The binder, an antibody Fv, covered a helical surface of tubulin-specific chaperone A from Meyerozyma. The surface was rich in acidic side chains, interspersed with glutamines, leucines, methionines and a few basic residues. All structures and changes in binding described here came from computation, and none was checked by experiment.

Target sequence: MAPTKLEIKVNVVKRLLKESKLYDEEASDQEKALSDMKERHEDPYLIHKQEVLLKEAQMMITEIRKKVEDQRTNLAKYLDNYDGDEDTSEARALIGVN

Starting design: VH: QVQLQQSDAELVKPGASVKISCKASGYSFTSSRIHWAKQKPEQGLEWIGYINPRKGTAKYNEKFKGKATLTADKSSSTAYMQLNSLTSEDSAVYFCKRGLLGHWGQGTTLTVSS VL: DIQMTQSPASLSVSVGETVTITCRASENILNTLAWYQQKQGKSPQLLVYAASRLADGVPSRFSGSGSGTQYSLKINSLQSEDFGSYYCQHSFGDPWTFGGGTRLEIK

In silico complex, binder last:
Amino acid sequence: MAPTKLEIKVNVVKRLLKESKLYDEEASDQEKALSDMKERHEDPYLIHKQEVLLKEAQMMITEIRKKVEDQRTNLAKYLDNYDGDEDTSEARALIGVN
Amino acid sequence: QVQLQQSDAELVKPGASVKISCKASGYSFTSSRIHWAKQKPEQGLEWIGYINPRKGTAKYNEKFKGKATLTADKSSSTAYMQLNSLTSEDSAVYFCKRGLLGHWGQGTTLTVSS
Amino acid sequence: DIQMTQSPASLSVSVGETVTITCRASENILNTLAWYQQKQGKSPQLLVYAASRLADGVPSRFSGSGSGTQYSLKINSLQSEDFGSYYCQHSFGDPWTFGGGTRLEIK
């Protein structure tokens, strides 16, 4: 059974939110690692390498958050004109309408 | 320099288990996930899963659940992949990889031979 | 699962030519696509990420493009060191999957 247009848009937002959580977690781990290394006064070369890794993670978070917002907006616009009979409660929760 | 050093090639019999290691250096081991991939000659790459070294939690490609077990040892900065119930289909080069944009290990060749 | 269809499977070309390799995703992957180069007996090396961003140290003759379900890697003015295998990989959701690869051989 092919997914409906509503199902596709909902699933895109759900995938992005799941990935965003994983990227947030990795960046948080890298921030903690960097903070601990600085507190211990570790080798400046190692601290620099950890800073590069943190910037990579932060860049990926920025990209994914932009995609999340774009796709939530896309879903919200689709819901504004929705006249079908599918349950829209999950979709409305994903765009922050309670 | 960030480096992932994998254990040496293995020659094993069908039905056995093997544990491949991936030792990380040049960065904080617990700050990134370690991913694993399988490459058979002439067949390309398959993602196996990852381990979160801080939490000790793993995520698997469904195809490899029950075949692979991913673990990590913080004290030695080493990730491990155990492969069970080996068959000739498990003969491949296995790679570990740090994070999304990161560095790959040099690969570990596994040969399962009767 | 999102499937990646890569073409061509192999290609024999001369130094100085321009090569284009394509990947087609079975669904929109929102530019979460990487390209890797793998030389014989070596591990893969990142060339491009986020569909079009060149990794550090990669020569400018490499470029990535595409969106949605259709992506390409272009190599302008092919050099002898560019032979090897090339793979695309998506990172849009679980599981991550690779294209079948392209073997690039120099005539």
């Amino acid at each position: 059974m092919a997914p409906t247009k509503l199902e596709i848009k909902v699933n895109v937002v759900k995938r992005l939110l799941k990935e965003s959580k994983l990227y947030d977690e990795e960046a948080s781990d890298q921030e903690k690692a960097l903070s601990d290394m600085k507190e211990r006064h570790e080798d400046p070369y190692l601290i620099h390498k950890q800073e590069v890794l943190l910037k990579e993670a932060q860049m990926m978070i920025t990209e994914i958050r932009k995609k999340v917002e774009d796709q939530r907006t896309n879903l919200a616009k689709y819901l504004d004109n929705y006249d079908g009979d599918e349950d829209t409660s999950e979709a409305r929760a994903l765009i922050g309408v309670n | 320099q960030v480096q992932l050093q994998q254990s040496d090639a293995e020659l094993v019999k069908p039905g056995a288990s093997v544990k491949i290691s991936c030792k990380a250096s040049g960065y904080s081991f617990t700050s990134s996930r370690i991913h694993w991939a399988k490459q058979k000659p002439e067949q390309g790459l398959e993602w196996i899963g990852y381990i979160n070294p801080r939490k000790g939690t793993a995520k698997y490609n469904e195809k490899f659940k029950g075949k692979a077990t991913l673990t990590a040892d913080k004290s030695s900065s080493t990730a491990y992949m155990q492969l069970n119930s080996l068959t000739s289909e498990d003969s491949a080069v296995y790679f570990c990889k740090r994070g999304l944009l990161g560095h790959w290990g040099q690969g570990t060749t596994l040969t399962v031979s009767s | 699962d999102i499937q990646m269809t890569q073409s061509p499977a192999s290609l024999s070309v001369s130094v100085g030519e321009t090569v284009t390799i394509t990947c087609r995703a079975s669904e929109n992957i929102l530019n979460t696509l990487a390209w890797y180069q793998q030389k014989q007996g070596k591990s893969p090396q990142l060339l491009v990420y986020a569909a079009s961003r060149l990794a550090d140290g990669v020569p400018s003759r490499f470029s990535g493009s595409g969106s949605g379900t259709q992506y390409s890697l272009k190599i302008n003015s092919l050099q002898s060191e560019d032979f090897g295998s090339y793979y695309c990989q998506h990172s849009f959701g679980d599981p991550w999957t690779f294209g079948g690869g392209t073997r690039l051989e120099i005539k």

Residues were numbered sequentially along each chain, without an antibody numbering scheme. Binder residues carry a VH or VL label, and unlabelled residues belong to the target.

The first design combined VH Arg33→Leu in CDR-H1 with VH Tyr50→Arg in CDR-H2. The original arginine had rested against Leu22 and formed salt bridges with Glu25 and Glu26, while the tyrosine only grazed Leu22. The predicted effect was positive, and this became the best design so far. Both new side chains lay against Leu22, the salt bridges were lost, and VL Asp94 came close to the like-charged Glu19. Better coverage of the hydrophobic Leu22 may have outweighed these costs, though neither mutation could be credited alone.

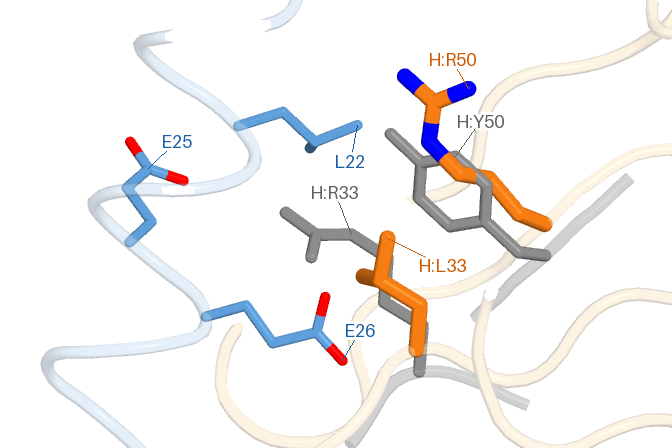
VH Arg33→Leu and VH Tyr50→Arg near Leu22, Glu25 and Glu26, with old side chains in gray, new ones in orange and target residues in blue. Dashes in these pictures mark polar contacts in a single prediction; the discussion ignores those that don't recur across predictions.

VL Leu30→Tyr altered a CDR-L1 residue that sat against Leu16 and Gln71 and hydrogen-bonded to Lys67 through the backbone. The calculation strongly disfavored it, and the leucine stayed. The complex could not be modelled reliably, so the tyrosine's contacts were unknown. Its rigid ring may have been too large for the space.

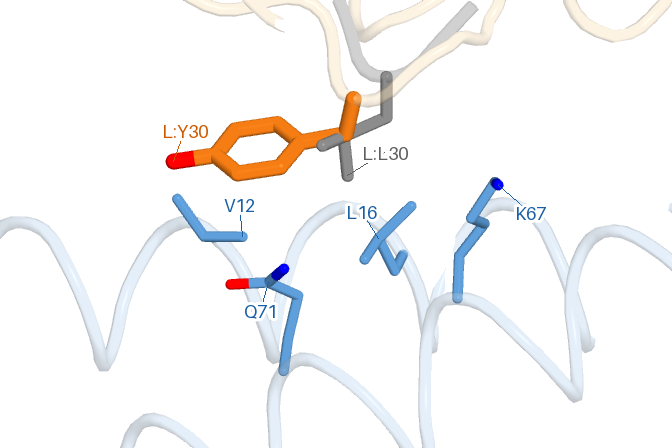
VL Leu30→Tyr with Val12, Leu16, Lys67 and Gln71.

In CDR-H3, VH Leu100→Pro was paired with VH Leu101→Asn. Both leucines had touched Met60, and the second also met Glu56. This design was predicted to bind much more weakly and was dropped. The proline still reached Met60, but the asparagine hardly did and left Glu56. Lost hydrophobic contact or a proline-constrained loop could have been responsible.

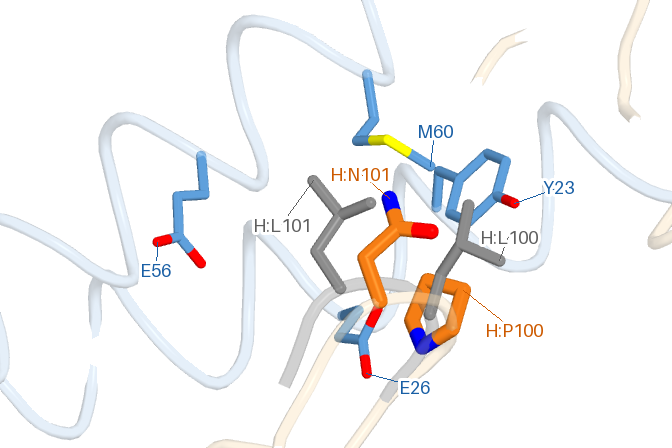
VH Leu100→Pro and VH Leu101→Asn with Tyr23, Glu26, Glu56 and Met60.

VH Ser32→Leu and VH Arg54→Ser came next. The serine had hydrogen-bonded to Gln30, and the arginine had lain along Asp29 in a salt bridge. The predicted effect was strongly negative, and the pair was discarded. No dependable binding arrangement emerged. Both mutations removed polar partners from neighboring target residues, and their effects could not be separated here.

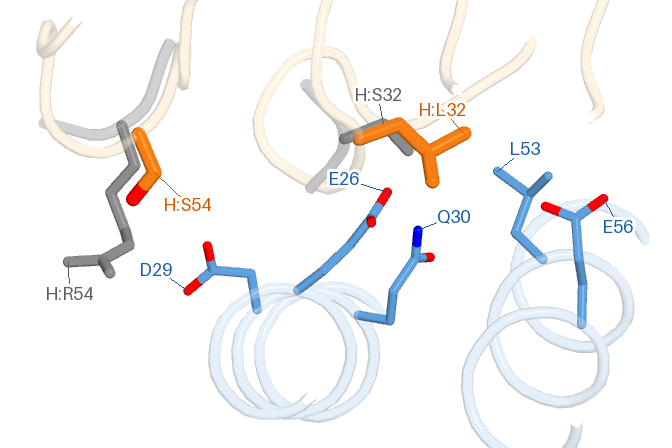
VH Ser32→Leu and VH Arg54→Ser, superimposed on the earlier design's pose, with Glu26, Asp29, Gln30, Leu53 and Glu56.

VH Ser28→Ala removed a hydroxyl from a CDR-H1 residue that made a backbone hydrogen bond with Gln50. It was favored by the calculation and joined the best design so far. The alanine kept the same bond, suggesting that the hydroxyl was dispensable, but the contacts did not explain the gain.

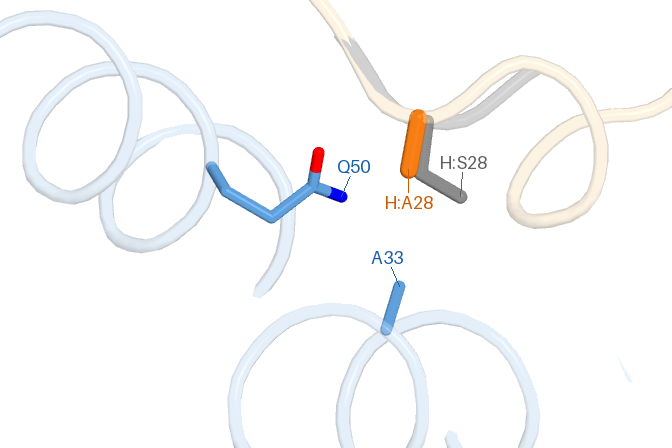
VH Ser28→Ala with Ala33 and Gln50.

VH Asn52→Arg lengthened a CDR-H2 side chain that had only brushed Glu25 and Asp29. The design was predicted to bind more tightly, and the mutation was carried forward. The arginine lay against Glu25 and formed salt bridges with both acids, while VH Lys55 gave up its own bridge to Glu25. A long, positive side chain probably suited this patch because it could span the neighboring carboxylates.

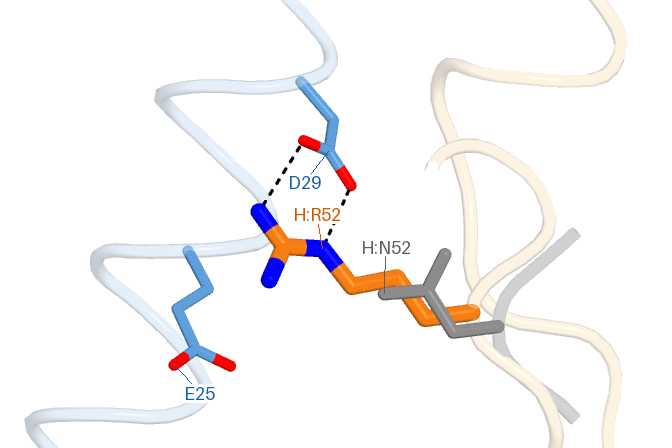
VH Asn52→Arg with Glu25 and Asp29.

With VH Ser32→Gln, a longer polar residue replaced the serine that hydrogen-bonded to Gln30. Predicted binding was essentially unchanged, so the serine was retained. The glutamine lost the bond and made only glancing contact with Gln30 and Leu53, which suggested that the bond contributed little.

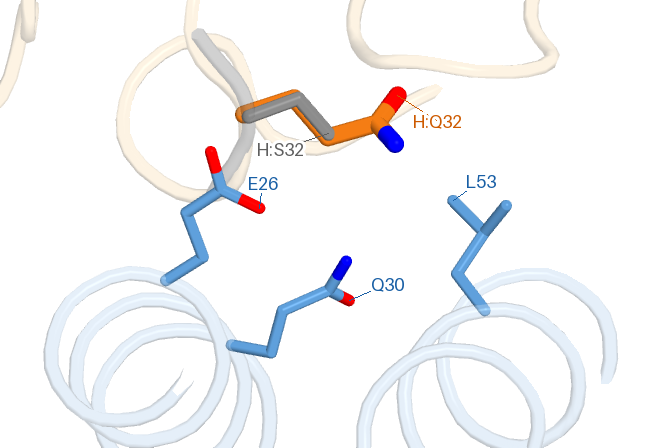
VH Ser32→Gln with Glu26, Gln30 and Leu53.

VH Arg50→Asn shortened the side chain introduced earlier against Leu22. This design was predicted to bind worse and was set aside. The asparagine had no persistent contact with the target, and VH Leu33 also lost a contact it had been making with Glu26. The arginine's reach seemed to matter, perhaps also in positioning its neighbor.

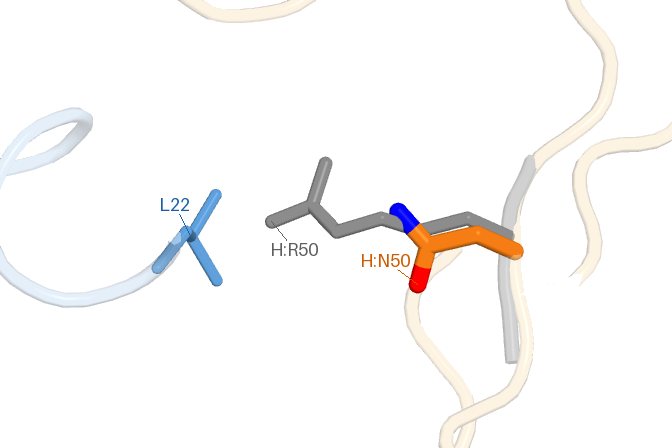
VH Arg50→Asn with Leu22.

One design changed both chains, through VH Ser31→Lys and VL Arg53→His. The serine had nestled against Gln30, with a backbone hydrogen bond to it and another hydrogen bond to Gln50. The arginine, in CDR-L2, had formed a salt bridge with Glu63. The pair was heavily disfavored by the calculation and was not kept. The binder's placement was too uncertain to assign contacts. Lysine may have crowded the glutamines, or the shorter, mostly neutral histidine may have failed to pair with Glu63.

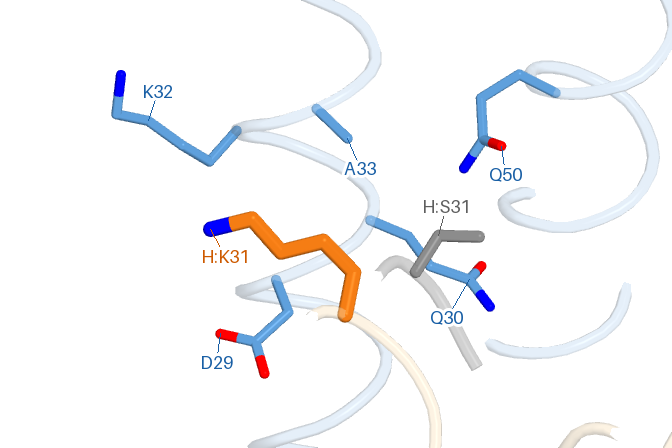
VH Ser31→Lys with Asp29, Gln30, Lys32, Ala33 and Gln50.

VH Gly99→Thr added a side chain to CDR-H3 where glycine had barely reached Glu26. The predicted effect was neutral, and the glycine remained. The threonine did hydrogen-bond to Glu26, but the cost of displacing water from the polar groups may have cancelled the benefit.

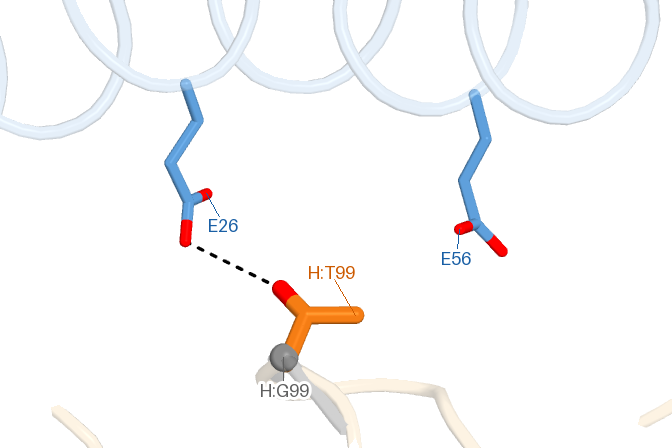
VH Gly99→Thr with Glu26 and Glu56.

Another glycine, in light contact with Arg15 and Glu19, was replaced in CDR-L3 by VL Gly93→Gln. The design was predicted to bind far worse and went no further. Although the glutamine settled against Arg15, VH Leu33 lost its contact with Glu26. The loop may have needed glycine's small size or backbone freedom to seat the binder.

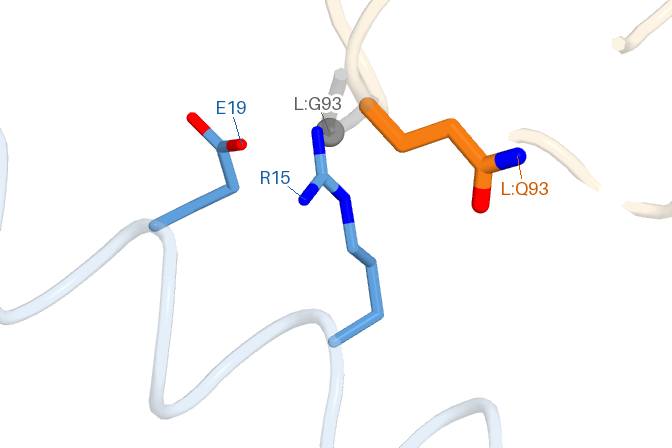
VL Gly93→Gln with Arg15 and Glu19.

VH Ala28→Thr revisited the position with the backbone hydrogen bond to Gln50. The predicted effect was negative, so alanine stayed. Threonine preserved that bond, added another to Gln50 and touched Ala33, so the contacts did not account for the decline. With alanine also preferred over serine, a small side chain without a hydroxyl appeared to fit best.

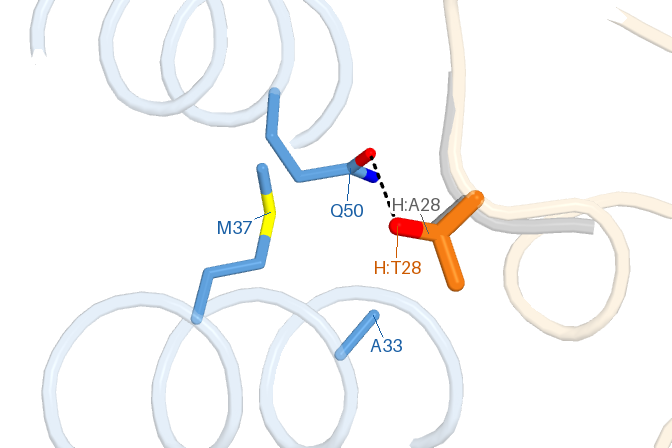
VH Ala28→Thr with Ala33, Met37 and Gln50.

VL Glu27→Gln was tested together with VL Phe92→Val. The glutamate had only skimmed Arg15, whereas the phenylalanine covered Val12, Arg15 and Leu16 and made a backbone hydrogen bond with Arg15. Much weaker binding was predicted, and neither mutation was adopted. The valine still met Arg15 and Leu16 but lost Val12 and the backbone bond. Meanwhile the glutamine hydrogen-bonded to Arg15, VH Leu100 gained contact with Tyr23 and Met60, and VL Asp94 moved clear of Glu19. Losing the aromatic ring plausibly outweighed these gains, although removing a negative charge near Arg15 could also have contributed.

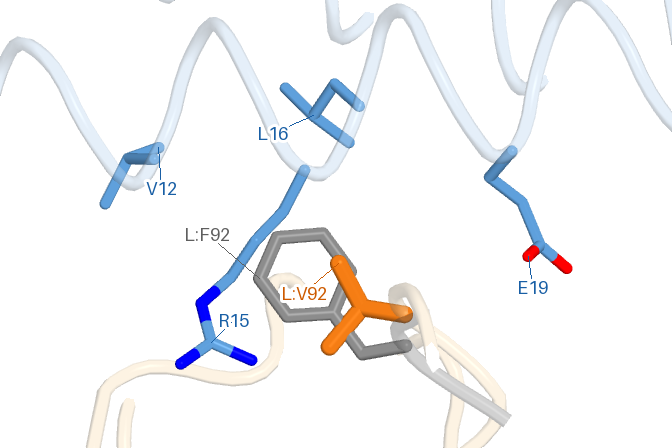
VL Phe92→Val with Val12, Arg15, Leu16 and Glu19.

VH Ser32→Leu was then tried alone, again replacing the hydrogen-bond partner of Gln30. The calculation neither favored nor disfavored it, and serine was kept. The leucine just brushed Gln30 and Leu53, and VH Leu101 lost contact with Glu56. This tolerance pointed to VH Arg54→Ser as the likelier problem in the earlier pairing, though the surrounding design had since changed.

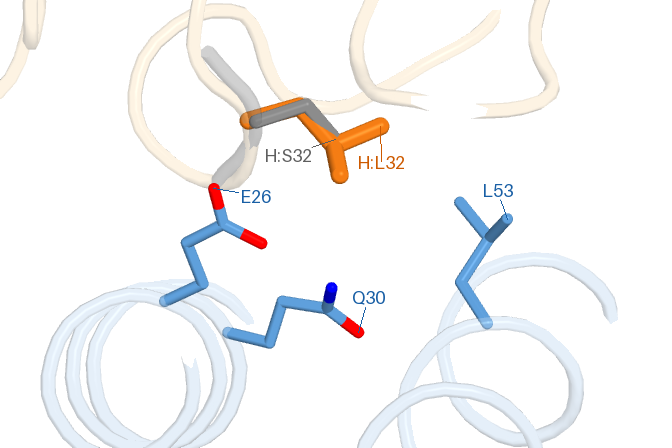
VH Ser32→Leu with Glu26, Gln30 and Leu53.

VH Leu33→Val and VH Arg50→Ile placed shorter, β-branched side chains at the positions covering Leu22, where the leucine also touched Glu26. The design was predicted to bind more weakly and was not carried forward. The valine left Leu22 and only grazed Glu26, and the isoleucine scarcely reached Leu22. New contacts of VH Leu100 with Tyr23 and VL Trp96 with Glu19 did not compensate. Hydrophobic character without sufficient length seemed inadequate here.

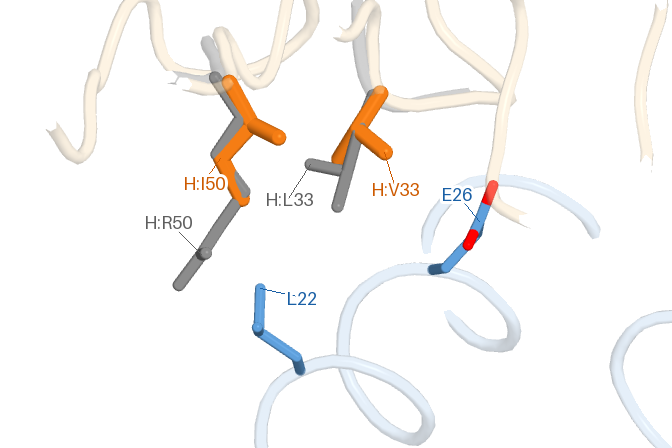
VH Leu33→Val and VH Arg50→Ile with Leu22 and Glu26.

The best design overall carried VH Ser28→Ala, VH Arg33→Leu, VH Tyr50→Arg and VH Asn52→Arg, with VL unchanged. It was predicted to bind far better than the starting design, and its interface was modelled with confidence.

Final design: VH: QVQLQQSDAELVKPGASVKISCKASGYAFTSSLIHWAKQKPEQGLEWIGRIRPRKGTAKYNEKFKGKATLTADKSSSTAYMQLNSLTSEDSAVYFCKRGLLGHWGQGTTLTVSS VL: DIQMTQSPASLSVSVGETVTITCRASENILNTLAWYQQKQGKSPQLLVYAASRLADGVPSRFSGSGSGTQYSLKINSLQSEDFGSYYCQHSFGDPWTFGGGTRLEIK

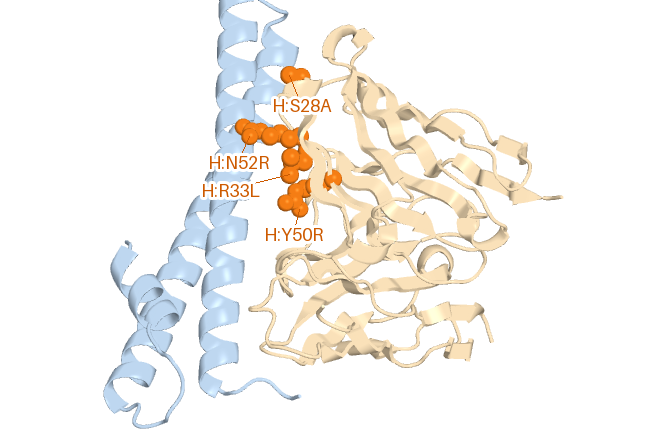
The whole final complex, with the target in pale blue, the binder in pale orange and side chains that differ from the start as orange spheres.

On this target, the predictions favored long positive side chains at the acidic patch, with VH Arg52 spanning Glu25 and Asp29 and VH Arg54 also meeting Asp29. Beside it, they favored enough reach to cover Leu22, supplied by VH Leu33 and VH Arg50. They also favored alanine at VH position 28 near Gln50, leucine at VL position 30 against Leu16, and glycine at VL position 93. Evidence from paired mutations alone supported keeping VL Phe92 over Val12, Arg15 and Leu16, the VH leucines at 100 and 101 near Met60 and Glu56, VH Ser31 between Gln30 and Gln50, and VL Arg53 at Glu63. VH Arg98 bridged to Glu56 but was never varied, while VH positions 32 and 99 tolerated the replacements tried without gain.

The calculations argued against shortening the side chains around Leu22, adding bulk at VL positions 30 and 93, and assuming that an extra hydrogen bond would improve predicted binding.